# Fitting a minibinder to a DUF4398 protein

The binder covers a helical surface of a DUF4398 domain-containing protein from Leptospirillum ferriphilum. Leucine, phenylalanine and alanine make the middle of this surface oily, while polar and charged side chains lie around it.

Target: MGEVCRRGGVLLSMILLIFSGCAQTESLAGNHQAARLDFQRQGKELEKKAFRDSARSEHIKAALLYSDAATLLLKAAQESSLLGNTVRVERETRLAAHDFVKASDESLKAGDFGSSQ

Starting binder, 94 residues: MTLKELAEEIEELLEKGDTNSPEVKKFVSKIDIKELAKETGKSKKEVKVDILMIVMEVVMKILKKSKKFKSTAFKKVALIFTIVLEYLDLQEKK

Predicted starting complex, target first:
Amino acid sequence: MGEVCRRGGVLLSMILLIFSGCAQTESLAGNHQAARLDFQRQGKELEKKAFRDSARSEHIKAALLYSDAATLLLKAAQESSLLGNTVRVERETRLAAHDFVKASDESLKAGDFGSSQ
Amino acid sequence: MTLKELAEEIEELLEKGDTNSPEVKKFVSKIDIKELAKETGKSKKEVKVDILMIVMEVVMKILKKSKKFKSTAFKKVALIFTIVLEYLDLQEKK
């Protein structure tokens, strides 16, 4: 059910309830959308830093950065879920999974994480 | 299997020292999207997202508690997400 402010809700002070409900809903959705975009932006920045560290053979640092990027993308997916955007949740989860794979690959290149068991 | 039981099993998988692909595939085979959708009154797509959210929350909980980002932990998390996403896609196509 795509939802506008519910008319079946309340007749008393309908205009007031509609304004309050709509404003509350839009403000709440706006907060989640802003948080989602910020988590994605931060995750992308960490991916870039991880790529640069990997190119310089700093594989331990790259692994940690890829893991942090993946975590930020999971937080973006949580915001997408609160927005009801199932397509974004799946996409952001797949991006996070990809970054966790990269973190694993970098850890193996460092050798220290794998040998320490 | 209920969503609560799902969360408990994911946590057990991630806390084990050496989780491999057969164990993750065995876990994923217990998930029945059609049955969960029937039990919850939700669509299959909504159940899929709920499952992803549960996996995500458990993973973040365990990674937050771990002070070390060991390659084993990264590998387990990557494996769980990859297999879960793949399985959910197959179930949705059926």

The binder meets the target mainly through its helices 4 and 5. All structures and binding effects here are computed rather than measured, and may be mistaken. Each variant is built on the running best and compared with it, beginning with the starting design. Substitutions are always in the binder.

## Around target E90 and Q78

The first variant changes K to E at position 48, F to Y at 81 and L to D at 85. By the model, it is far less likely to bind, and it has no reliable placement on the target. Binder K48 originally forms a salt bridge with target E90, which glutamate would be expected to repel. Binder F81 rests against target L74, T93, A97 and F100, and binder L85 against T93 and R94, so polar groups there may also be costly.

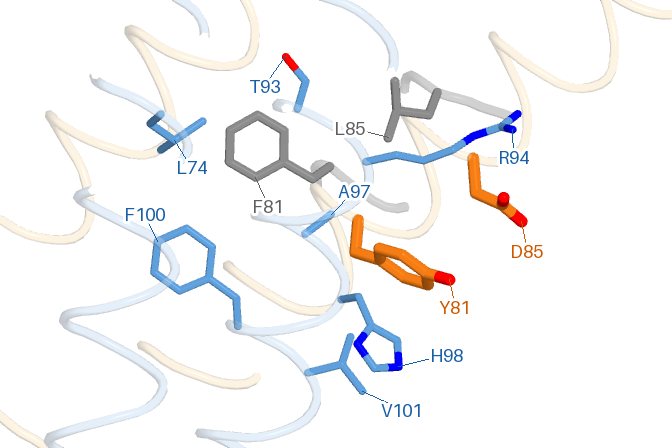
F to Y at 81 and L to D at 85 near target L74, R94 and F100, with old side chains gray, new ones orange and target residues blue. Here and below, any dashes link polar atoms that lie close in one sampled model; the description keeps to bonds found in a majority of the models.

Next come K to M at position 48, M to R at 53 and M to W at 60. Predicted binding falls sharply, with no dependable pose. Methionine cannot keep the salt bridge to target E90. Arginine brings charge to where binder M53 lies against target Q78 and S81, and tryptophan brings a rigid double ring to where binder M60 meets target L74 and K75. Any of these could be responsible.

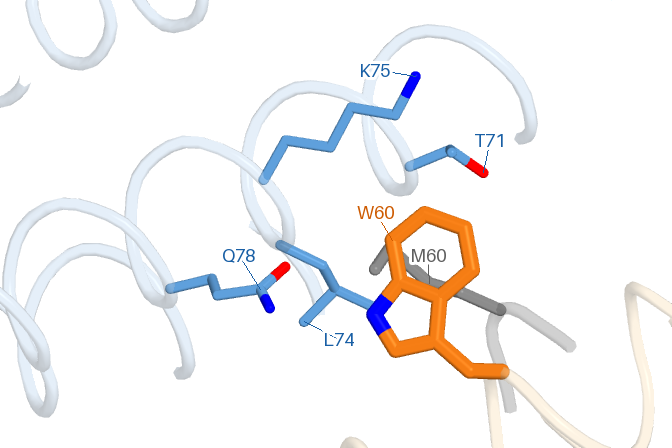
M to W at 60, with target T71, L74, K75 and Q78.

With K to L at position 45 and V to T at 49, the model rates the binder less likely to bind. Both positions still touch target T86, and 49 still touches V89, so the contacts do not explain the drop. Threonine's hydroxyl may suit the neighbouring valine less well than a methyl group does.

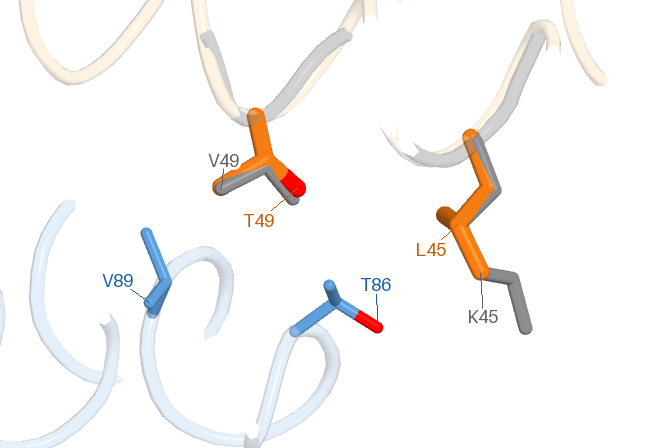
V to T at 49 and K to L at 45, beside target T86 and V89.

Changing M to F at position 56 and E to R at 57 makes binding much less likely in the model. Binder M56 touches target L74, A77 and Q78, whereas the phenylalanine misses A77. The arginine gives up the faint contact of binder E57 with target Q78. Neighbours shift too, with binder M60 leaving target L74 for T71 and binder F74 losing target A63. The ring may be too bulky for the helices to settle as before.

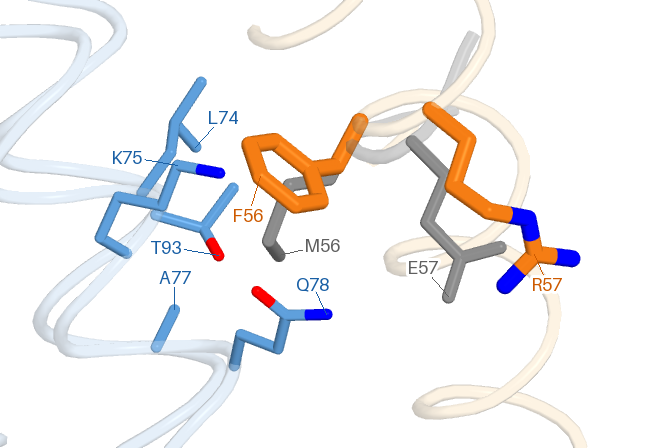
M to F at 56 and E to R at 57, near target L74, A77 and Q78.

## Along target L74, F100 and S67

Another variant combines K to S at position 45, M to H at 53 and F to Q at 74. The model finds it far less likely to bind and cannot place it with confidence. In the running best, binder K45 touches target T86, M53 meets Q78 and S81, and binder F74 covers target A63, S67, A103 and S104. Such small residues leave a shallow surface that a hydrophobic side chain plausibly covers better than glutamine.

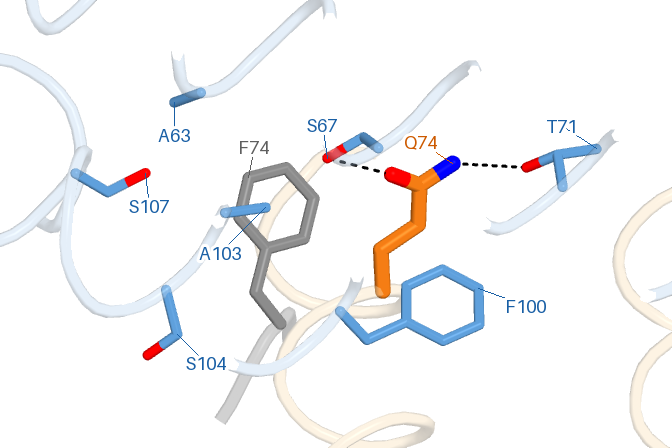
F to Q at 74, with target A63, S67, A103 and S104.

For E to A at position 57, L to F at 63 and F to Y at 81, the predicted chance of binding is again much lower, and the pose is uncertain. Binder E57 only grazes target Q78, but binder L63 and F81 both lean on target F100. Tyrosine at 81 now appears in two heavy losses, suggesting that its hydroxyl is unwelcome, although neither variant tests it alone.

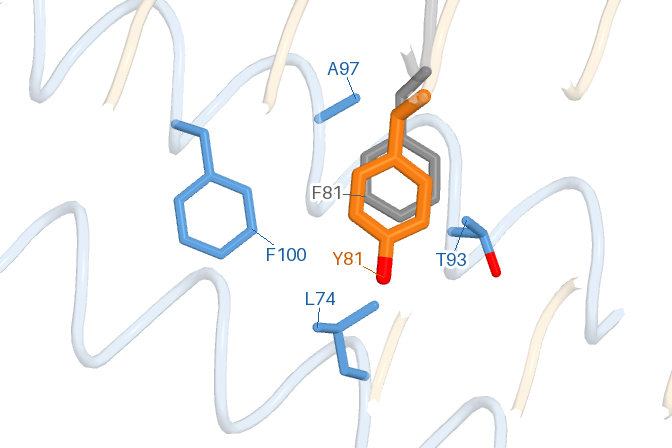
F to Y at 81, among target L74, T93, A97 and F100.

Substituting M to H at position 53 and M to N at 60 leaves the binder far less likely to bind, by the model, with no trustworthy pose. Both methionines lie along the target helix that carries L74, K75, Q78 and S81. Even polar residues offer carbon surfaces to pack against, and shorter, more polar replacements probably cover these poorly.

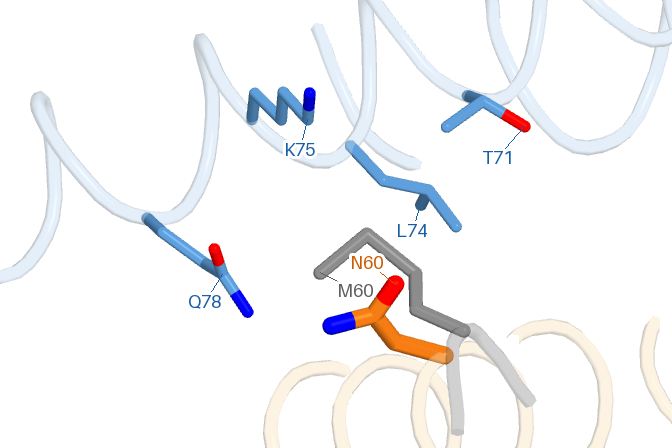
M to N at 60, near target T71, L74, K75 and Q78.

The next variant carries L to Y at position 63, F to T at 69 and K to E at 70. The model judges it less likely to bind. The tyrosine trades packing on target F100 for a hydrogen bond to S67, and the threonine loses the contact of binder F69 with target L64. Position 70 has no lasting contact either way, and binder K45 leaves target T86. The new hydrogen bond apparently fails to repay the lost packing.

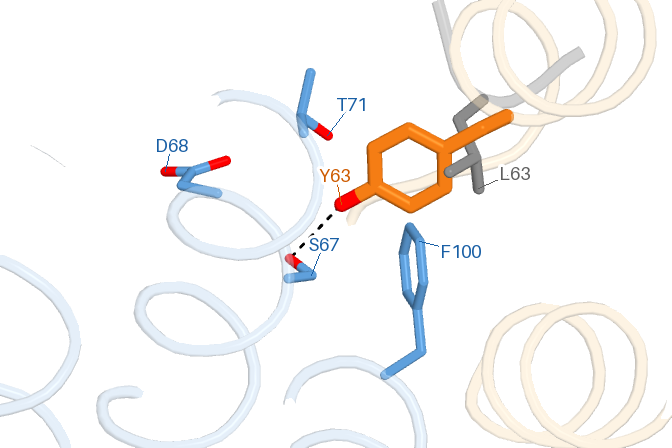
L to Y at 63, with target S67, T71 and F100.

Together, K to E at position 45, L to D at 63 and K to R at 70 bring a large fall in predicted binding. Position 45 still touches target T86, and the arginine gains a salt bridge to target D68. The aspartate, however, loses target F100 and merely brushes S67 and T71. A new charge pair is no guarantee of improvement when hydrophobic contact disappears alongside it.

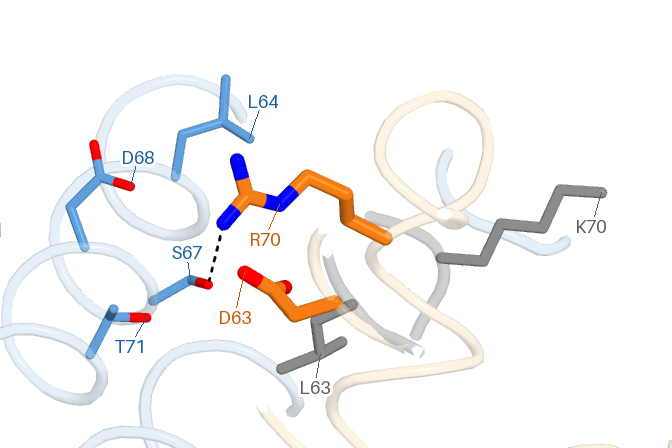
K to R at 70 and L to D at 63 near target S67, D68 and T71, with the old binder overlaid on the new pose.

## The middle of binder helix 4

The following variant changes M to T at position 56 and T to G at 72. By the model, it is far more likely to bind, and it becomes the running best. The threonine keeps target L74 and Q78 but releases A77, which binder M53 now reaches. Position 72 makes no lasting contact before or after. A compact residue at 56 may let the helices fit together better, which would agree with the earlier loss with phenylalanine, but the glycine could also contribute.

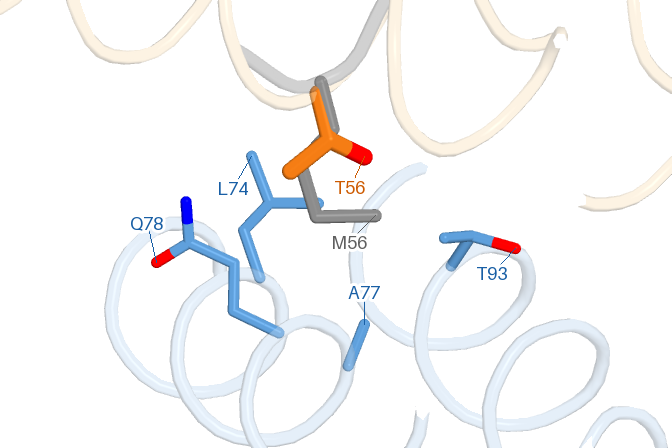
M to T at 56, beside target L74, A77 and Q78.

On this new background, M to A at position 53, E to I at 57 and F to H at 74 make the binder much less likely to bind in the model. No convincing pose emerges. Binder M53 now spans target A77, Q78, S81 and V89, a reach that alanine lacks. Isoleucine replaces a residue just skimming target Q78, while histidine puts a polar ring where binder F74 covers target A63, S67, A103 and S104.

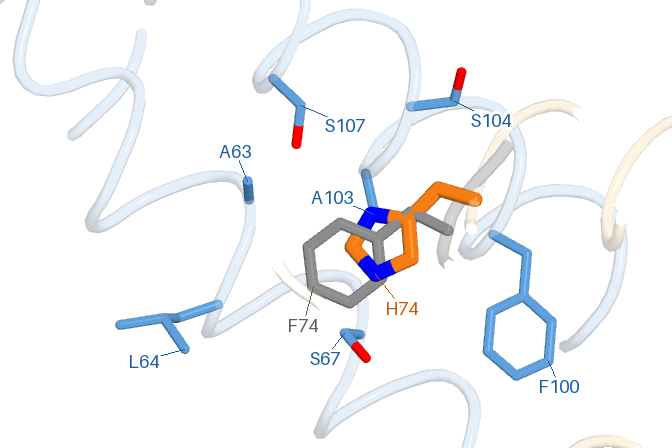
F to H at 74, with target A63, S67, A103 and S104.

Predicted binding also drops steeply with M to D at position 53 and V to L at 59. The aspartate exchanges methionine's broad packing for a hydrogen bond to target S81. The leucine loses valine's contact with target F100 and only brushes L74, and binder M60 slips off target Q78. Once more, a polar bond seems a poor exchange for packing.

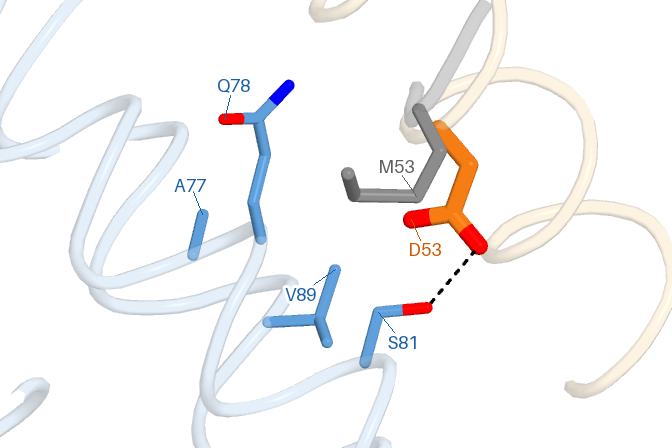
M to D at 53, near target A77, Q78, S81 and V89.

## Binder helix 5 and its neighbours

With D to Y at position 89 and E to K at 92, the binder is about as likely to bind as before, by the model, so the running best stays. The tyrosine gives up a salt bridge to target R94 and lies against E90. The lysine removes a negative charge from beside target E90 without finding a partner. Binder L52 moves from target E90 to T93, which binder L85 also touches. These gains and losses may cancel, or this edge may matter little.

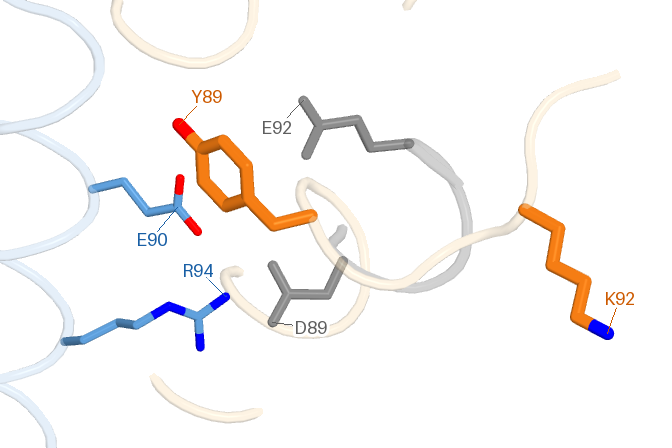
D to Y at 89 and E to K at 92, with target E90 and R94.

A further variant brings M to L at position 60, F to N at 69 and F to I at 74. The model rates it more likely to bind, and all three substitutions are carried forward. The leucine keeps target L74 and Q78 and exchanges K75 for T71. The isoleucine keeps target S67, A103 and S104 but loses A63. Position 69 is already out of steady contact and remains so. Binder E57 gains a hydrogen bond to target Q78, and binder V59 reaches target L74. Compact hydrophobic side chains may seat the binder better, though no single substitution can take the credit.

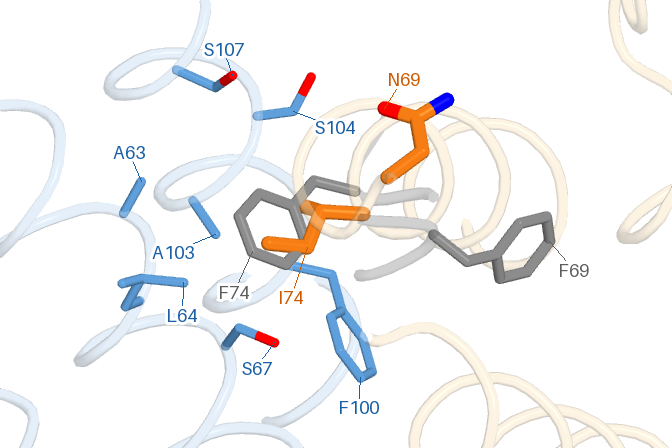
F to I at 74 and F to N at 69, near target L64, S67, A103 and S104.

Changing M to W at position 53 and F to W at 81 leaves the design far less likely to bind, according to the model. At 53, tryptophan keeps target Q78 and S81 but loses A77 and V89. At 81, it retains target L74, A97 and F100 and adds T93. Contact with target Q78 also passes from binder L60 to T56.

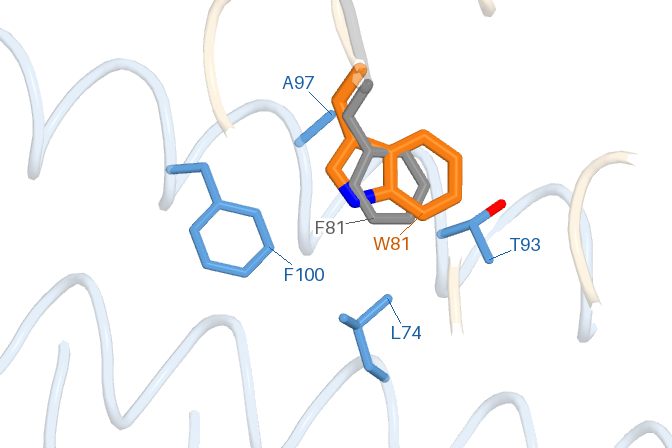
F to W at 81, among target L74, T93, A97 and F100.

When F to W at position 81 comes with K to R at 70 and L to F at 85, predicted binding is essentially unchanged, and the running best stays. The tryptophan again adds target T93. The arginine settles against target L64, which lysine only grazes, and the phenylalanine extends position 85 from target R94 to T93 and A97. Added contact brings no clear gain. Since tryptophan is tolerated at 81 here, position 53 is the likelier cause of the preceding loss.

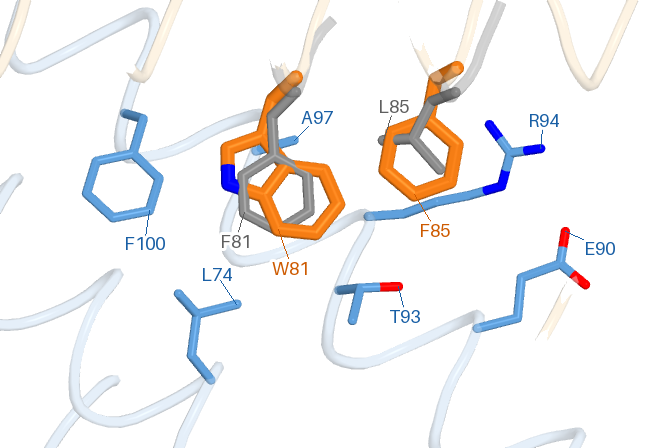
F to W at 81 and L to F at 85, with target T93, R94, A97 and F100.

## What this surface asks of a binder

The best design overall carries M to T at position 56, M to L at 60, F to N at 69, T to G at 72 and F to I at 74. The model places it confidently and rates it far more likely to bind than the starting design.

Final binder: MTLKELAEEIEELLEKGDTNSPEVKKFVSKIDIKELAKETGKSKKEVKVDILMIVTEVVLKILKKSKKNKSGAIKKVALIFTIVLEYLDLQEKK

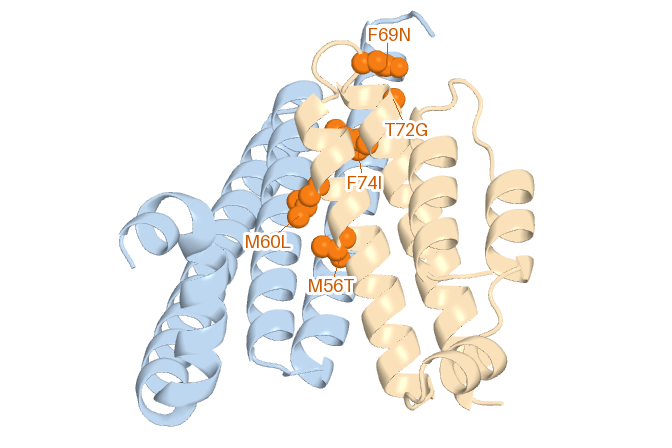
The whole final complex, with the target pale blue, the binder pale orange and side chains that differ from the start as orange spheres.

The predictions favor close hydrophobic cover of target L74 and F100, supplied by binder V59, L60, L63, V77, A78 and F81. They favor a compact residue at binder position 56, leucine at 60, isoleucine at 74 and an aromatic ring at 81, where phenylalanine suffices. Methionine is the preferred residue at 53, spanning target A77, Q78, S81 and V89, and every variant that replaces it fares far worse. At the margins, binder K45 and K48 pair with target E90, E57 hydrogen-bonds to Q78, and S71 to S107, while positions 89 and 92 appear more forgiving.

The predictions argue against large rings at binder positions 53, 56 and 60, polar replacements at 53, 60, 63 and 74, tyrosine at 81, and trading packing for an isolated hydrogen bond or salt bridge. Because every variant changes several residues, each preference remains an inference.